Designing a minibinder for a nuclear transport factor 2 family protein

How can a small helical protein cover an oily patch while accommodating the charges around it? That is the problem posed by this site on a nuclear transport factor 2 family protein from Pseudomonadota, where nonpolar side chains lie among lysines, glutamates and an arginine.

Target sequence: MSAPHPEAQVDAVRKVIERYLDAVRTWNEGEFRATFDPHANIAHYYVKGDEIRTITLDEFVKVIGSLHQKYDNAEEKAKEIDVRIVDHIASVRVPFAFVMGDKAMEGQDLFNLACCKGEWKIMHKSYYL

Starting binder, 63 residues: SKSYEERSPPDEEAIDDFGEITSLTYAFLRIVDAIEAKLGNSGEAEREKQAAFEIFLRKLAKR

A model of the two together, with the target as the first chain:
């Protein structure tokens, strides 16, 4: 299969991030997981504790689920979706406000994706808030 | 003037609901792992996991 055009790949990567954001908002675990490689790692810089917490996708699913257990709403509102593609991999910077109940916390996401078998998947996410 | 109180420089250290909910969630998952390691896939394990889950829900509701 020939290499796709860069503009089409930017749109494809953006759609994966948008699917991720929609899945968080509606808390659709299946759609959430579908945006990730199953072996993805998620690194949370925990600002309050000044520590790095590296977790599995399964653990991250439980974190988002817990937010929806506690609050009627939990949503990551992206301020930007800044995509950079290098051949088969991409990075995406997403500054955001995370809304839960009537509270909000601002933070940053850095996603790393790869195009595998014609699909862009998140391999790694690092974030703080 | 309204300088110091409005700026409250240490506020970023006070409350982190996301981080605290994350911490509670990890603690719960470790308890579930321990129950499964001790009791396997049993009716007793399921009852203990349910009791742990109810405690976890209570802690989540604490704020």
């Amino acid at each position: 299969m020939s290499a796709p055009h860069p503009e089409a790949q930017v749109d494809a990567v953006r759609k994966v991030i948008e699917r991720y954001l929609d899945a968080v908002r509606t808390w659709n675990e299946g759609e959430f997981r579908a945006t990730f490689d199953p072996h993805a790692n998620i690194a949370h810089y925990y600002v309050k504790g000044d520590e790095i917490r590296t977790i599995t996708l399964d653990e991250f699913v439980k974190v988002i689920g817990s937010l929806h257990q506690k609050y009627d709403n939990a949503e990551e509102k992206a301020k930007e979706i800044d995509v950079r593609i290098v051949d088969h991999i991409a990075s995406v910077r997403v500054p955001f406000a995370f809304v839960m109940g009537d509270k909000a916390m601002e933070g940053q996401d850095l996603f790393n994706l790869a195009c595998c078998k014609g699909e862009w998947k998140i391999m790694h996410k690092s974030y703080y808030l | 003037s309204k300088s110091y109180e409005e700026r409250s420089p240490p506020d970023e250290e006070a409350i982190d609901d996301f981080g605290e909910i994350t911490s509670l969630t990890y603690a719960f998952l470790r308890i579930v792992d321990a129950i499964e390691a001790k009791l396997g896939n049993s009716g007793e394990a399921e009852r203990e996991k349910q009791a742990a889950f109810e405690i976890f829900l209570r802690k989540l509701a604490k704020r």

Nothing here has been measured: all structures and effects on binding are a model's predictions. Each candidate makes one edit to the incumbent, the best binder so far, and only improvements are carried forward.

1. Problem: Could K62T boost the binder's affinity? Solution: No, predicted binding stays level. Lysine and threonine at this helix 2 position both merely graze target K70, so little changes hands.

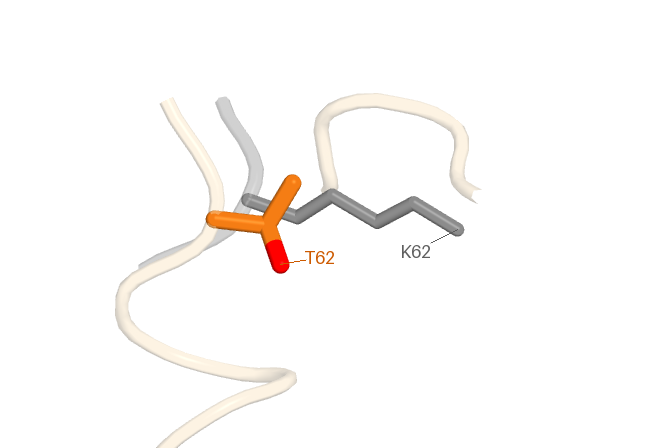
Binder edit K62T, old side chain gray and new orange; target residues, blue in other close-ups, are too distant to appear. Only one of the repeated predictions is pictured each time, with dashes for its possible hydrogen bonds; a bond that most other predictions lack is treated as absent in the text.

2. Problem: Can R63I be regarded as beneficial for engaging the target? Solution: Yes, it is predicted to help, and it is kept. The terminal arginine hardly reaches target K70, whereas isoleucine rests against it, plausibly using the lysine's hydrocarbon stem. The backbone of binder A61 also gains a hydrogen bond to K70, while binder D17 and F18 settle against target K103 and H44, respectively.

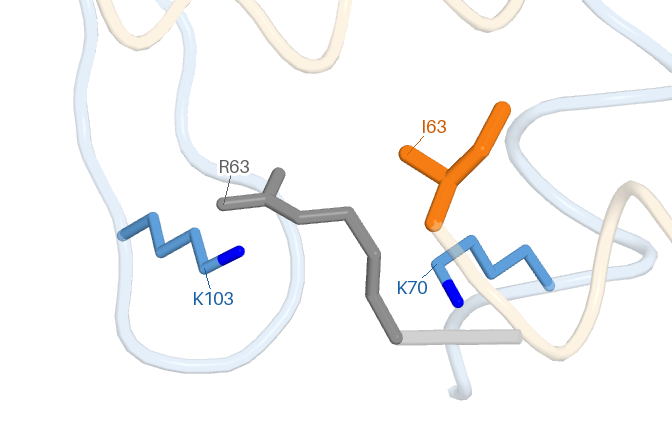
R63I, with target K70 and K103.

3. Problem: Does A14L make the binder stickier? Solution: No, it is modelled as about equally sticky. Alanine in helix 1 only brushes target K48, and the larger leucine finds no lasting partner.

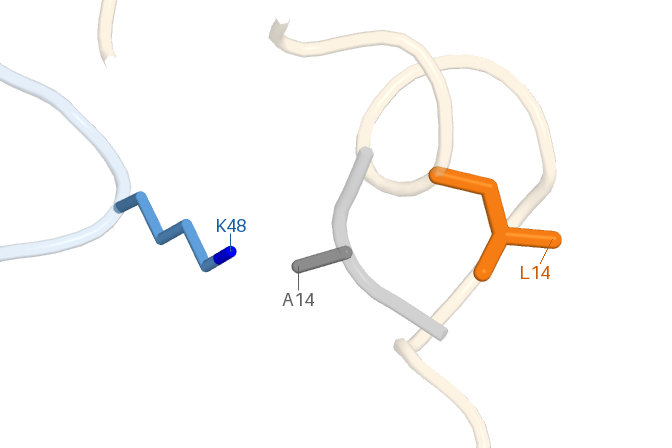
A14L, with target K48.

4. Problem: Is the Y4F candidate going to bind worse? Solution: No, it is expected to bind about equally. Neither ring holds on to the target from this loop position, so the hydroxyl appears dispensable in this pose.

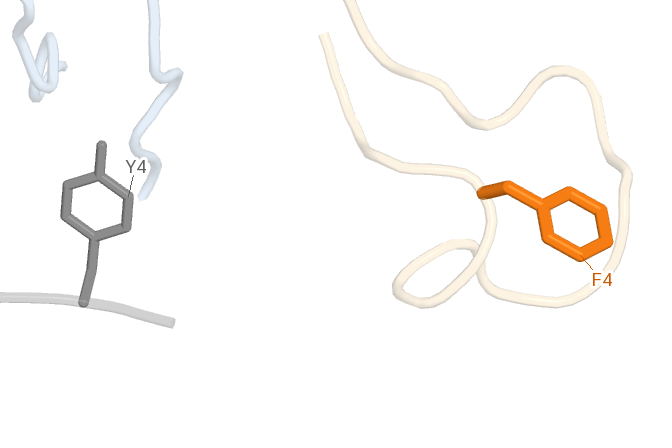
Y4F, with the old binder overlaid on the new pose.

5. Problem: Is binding increased, decreased or unchanged by L60Y? Solution: Predicted binding is sharply decreased. Leucine in helix 2 lies against target Q69 and K70, and its backbone hydrogen-bonds to K70. With tyrosine, the binder cannot be placed reliably, perhaps because the ring is too bulky.

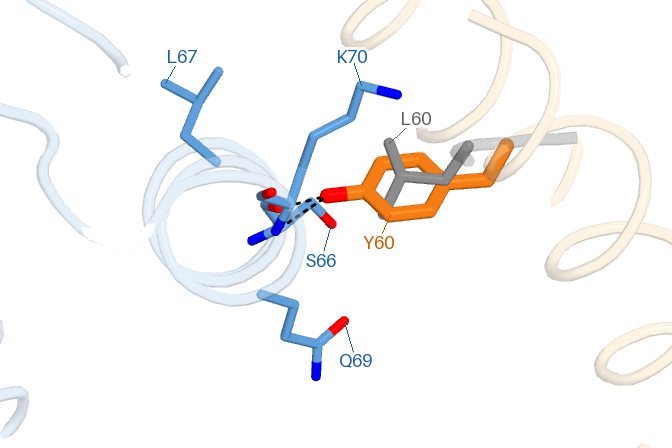
L60Y, with target S66, L67, Q69 and K70.

6. Problem: Is L60V an improvement over the incumbent? Solution: No, it is a large predicted step backward, leaving no dependable pose. Valine is nonpolar too, but shorter and branched next to the backbone. It may fall short of target Q69 and K70, or suit the helix poorly.

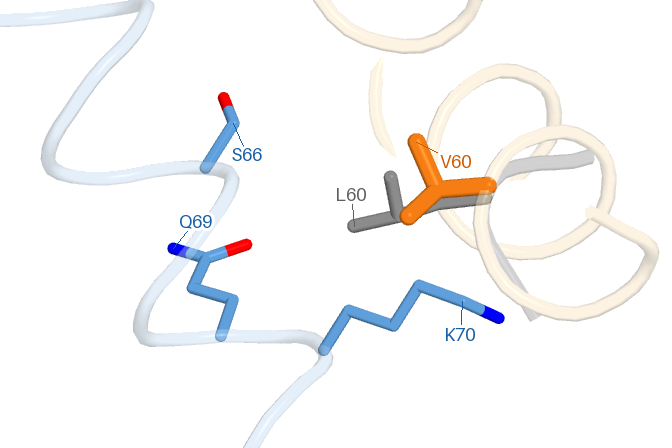
L60V, with target S66, Q69 and K70.

7. Problem: Could Y26L strengthen binding? Solution: Yes, computed binding improves, and this candidate becomes the incumbent. Tyrosine in helix 1 touches target R53, I55 and V63. Leucine retains only I55, and binder F18 loses target H44. A compact aliphatic group may fit more comfortably, but the contacts alone do not explain the gain.

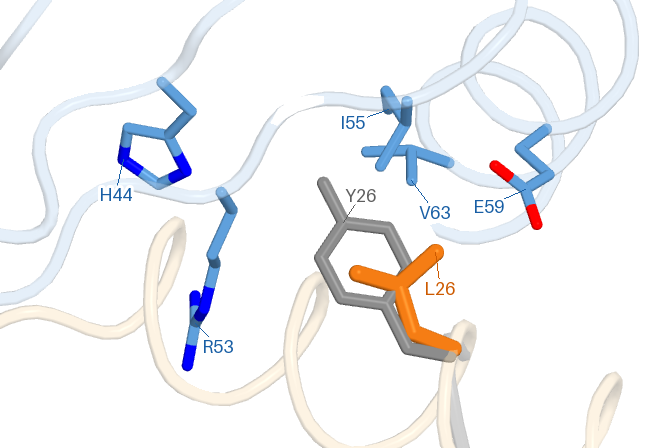
Y26L, with target H44, R53, I55, E59 and V63.

8. Problem: Can I21W be considered beneficial? Solution: No, it is predicted to be highly detrimental. Isoleucine in helix 1 nestles among target S66, L67, K70 and Y71. Tryptophan yields no trustworthy pose, suggesting that this space cannot take its double ring.

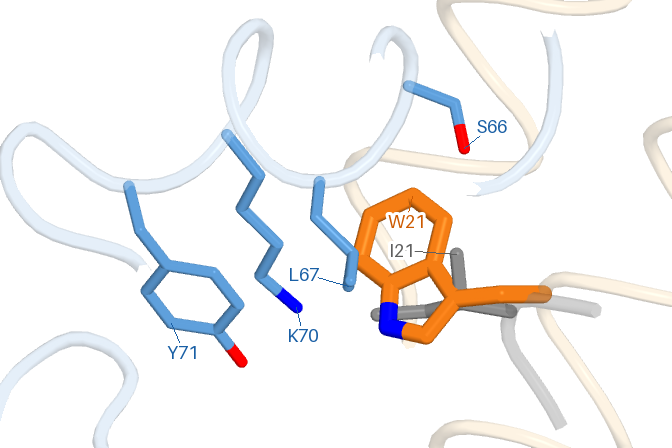
I21W, with target S66, L67, K70 and Y71.

9. Problem: Does D11E make the binder cling more tightly? Solution: No, its predicted grip is about the same. The edit lengthens a helix 1 side chain while preserving its charge, and neither version steadily meets the target.

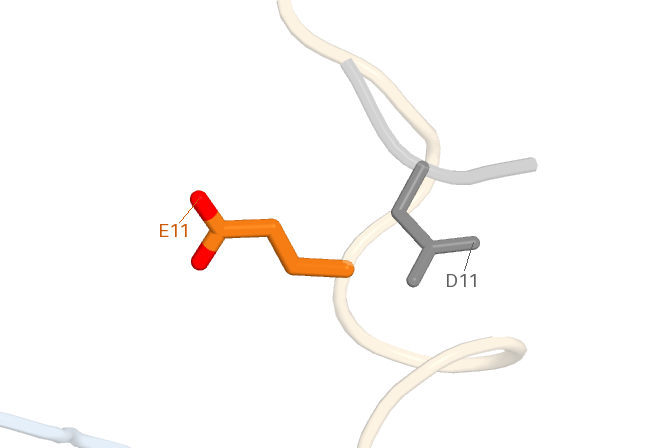
D11E, with the old binder overlaid on the new pose.

10. Problem: Will the E12R candidate bind worse? Solution: No, it is predicted to bind better, and it takes over as incumbent. Neither residue at this helix 1 position has a stable target contact, but the pose shifts. Binder Y4 now meets target K48, and binder R7 hydrogen-bonds to the backbone of target E106 and L129. In exchange, binder F18 leaves target F98, binder G19 loses its backbone hydrogen bond to target R53, and binder E20 loses its salt bridge to K48. The charge reversal seems to act indirectly.

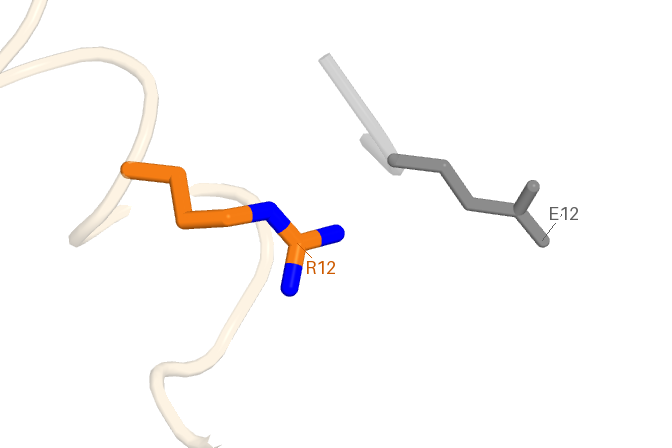
E12R, with the old binder overlaid on the new pose.

11. Problem: Does F53Y leave binding increased, decreased or unchanged? Solution: Essentially unchanged, by prediction. Phenylalanine in helix 2 has no regular target partner, and the added hydroxyl brings only a glancing touch with target Q69.

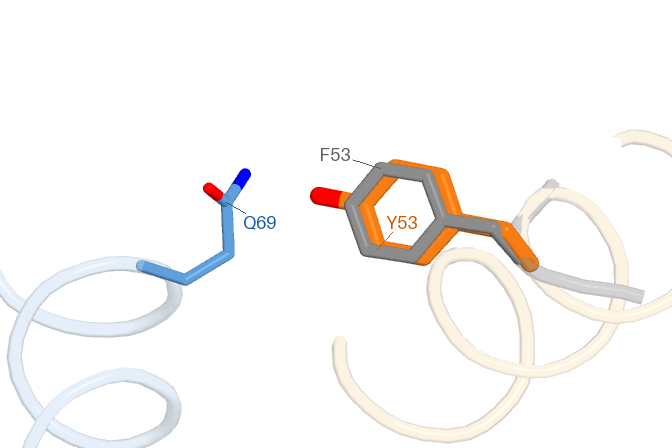
F53Y, with target Q69.

12. Problem: Does S8G improve on the incumbent? Solution: No, its computed binding is on par. This loop residue stays off the interface either way. Binder A61 gains a backbone hydrogen bond to target K70 while binder E13 loses a salt bridge to target K103, changes that may cancel.

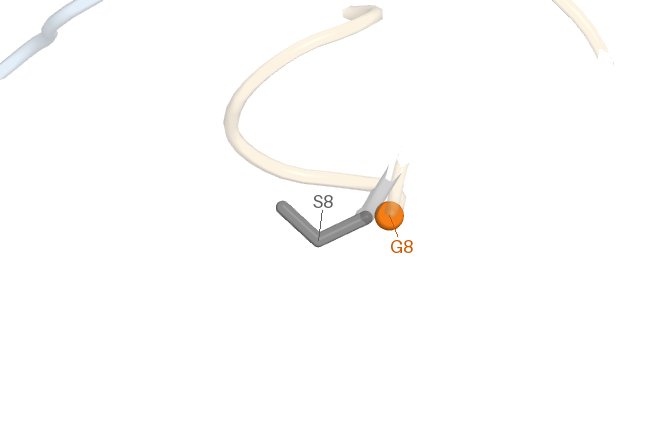
S8G, with no target residue near enough to draw.

13. Problem: Could F18S raise affinity? Solution: No, predicted affinity falls steeply. From helix 1, phenylalanine reaches into a largely nonpolar cluster of target H44, V63, L67, M105, Y127 and L129. Small, polar serine presumably cannot fill that space, and no convincing pose remains.

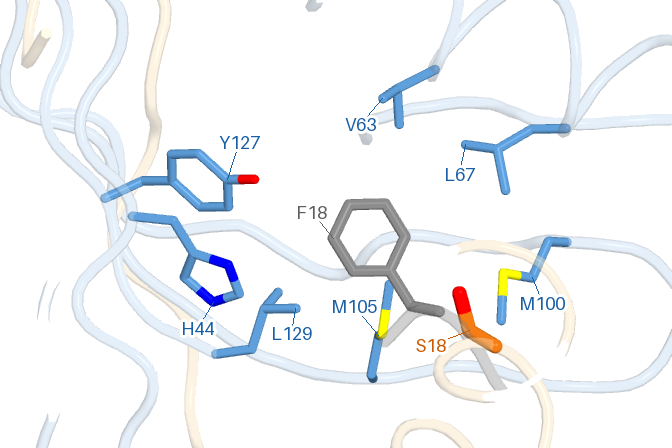
F18S overlaid on the earlier pose, with target H44, V63, L67, M100, M105, Y127 and L129.

14. Problem: Can L26Y be counted as beneficial? Solution: No, restoring tyrosine is modelled as detrimental. Leucine now lies against target R53, I55 and E59, whereas tyrosine meets I55 and V63. Despite some new contacts elsewhere, binder R7 loses its hydrogen bond to target L129, and binder E13 its salt bridge to target K103. The preference for leucine thus survives the shift in pose.

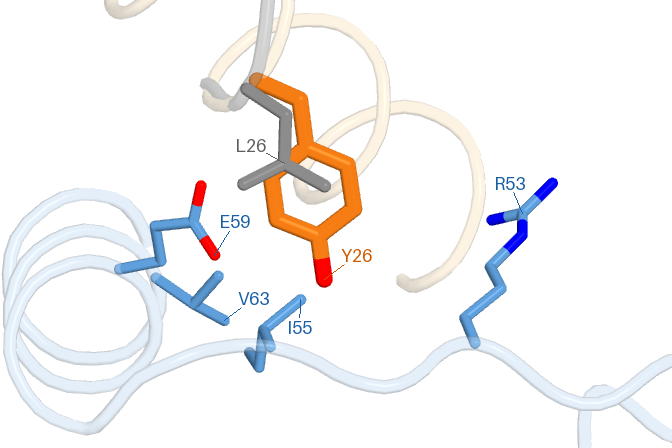
L26Y, with target R53, I55, E59 and V63.

15. Problem: Does L60Q make the binder stickier? Solution: No, it is expected to be less sticky. Glutamine preserves the packing and backbone hydrogen bond with target K70 but lets go of target Q69. The penalty is milder than for tyrosine or valine earlier, possibly because glutamine better mimics leucine's shape while lacking its oily tip.

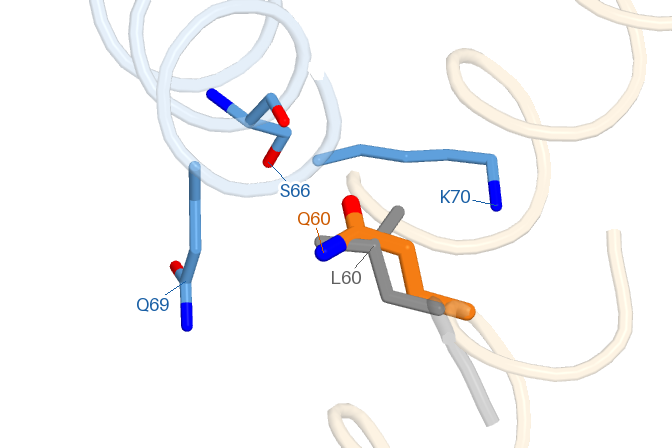
L60Q, with target S66, Q69 and K70.

16. Problem: Is the Y4Q candidate going to bind worse? Solution: Yes, predicted binding is worse. Since E12R, this tyrosine leans on target K48, whereas glutamine finds no steady contact. The pose shifts, and although binder D17 gains a hydrogen bond to target Y71, binder R7 loses its bonds to the target backbone. The ring may now help anchor the loop.

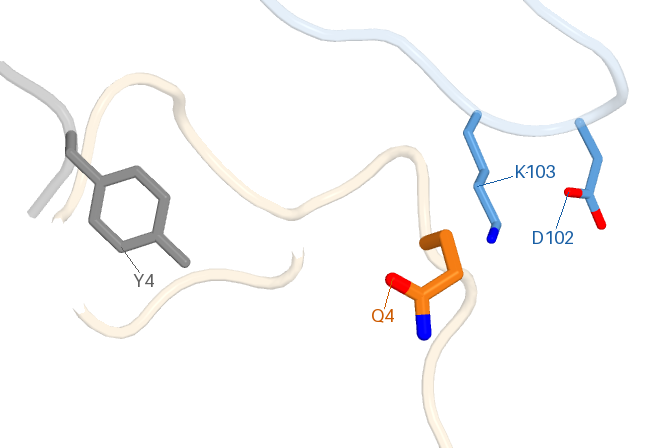
Y4Q, with the old binder overlaid on the new pose and target D102 and K103 drawn.

17. Problem: Is binding increased, decreased or unchanged by I63W? Solution: Decreased, according to the prediction. Isoleucine sits against target K70, while tryptophan, like the original arginine, only skims it. Fit appears to matter more here than sheer nonpolar area.

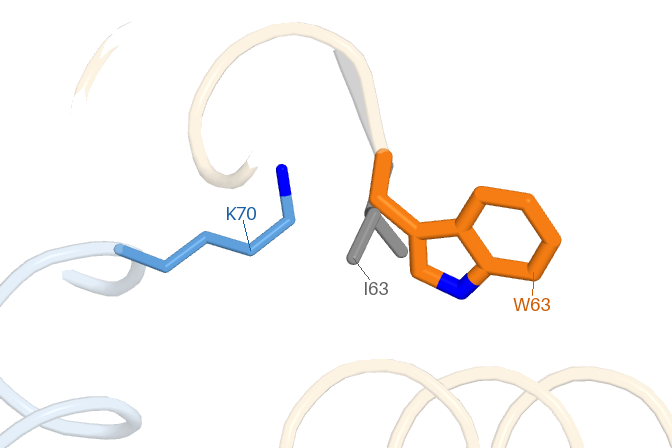
I63W, with target K70.

The best design overall carries E12R/Y26L/R63I. Its interface is modelled with confidence, and it is predicted to bind far better than the start.

Final sequence: SKSYEERSPPDREAIDDFGEITSLTLAFLRIVDAIEAKLGNSGEAEREKQAAFEIFLRKLAKI

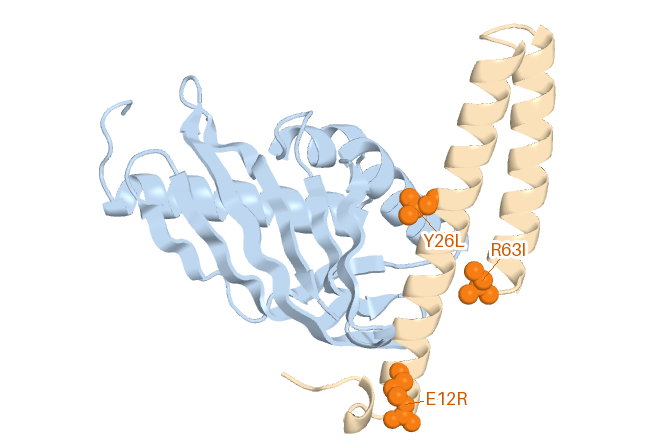
The final complex, target pale blue and binder pale orange, with side chains that differ from the start as orange spheres.

What does this target want? The predictions favor well-fitted nonpolar side chains on the binder: F18 in the cluster around target L67, M105 and Y127; I21 beside target L67, K70 and Y71; and leucine over tyrosine at 26, against target I55. At the binder's far end, they favor L60 on target Q69 and K70, with I63 also against K70.

Around this core, they favor arginine over glutamate at binder position 12, with a pose in which binder Y4 meets target K48 and binder R7 reaches the target backbone. In that pose, binder E13 and D17 pair with target K103, and binder D16 with target K48, though no edit tests these salt bridges directly. The predictions disfavor serine at binder position 18, tryptophan at 21 or 63, glutamine at 4, and tyrosine, valine or glutamine at 60.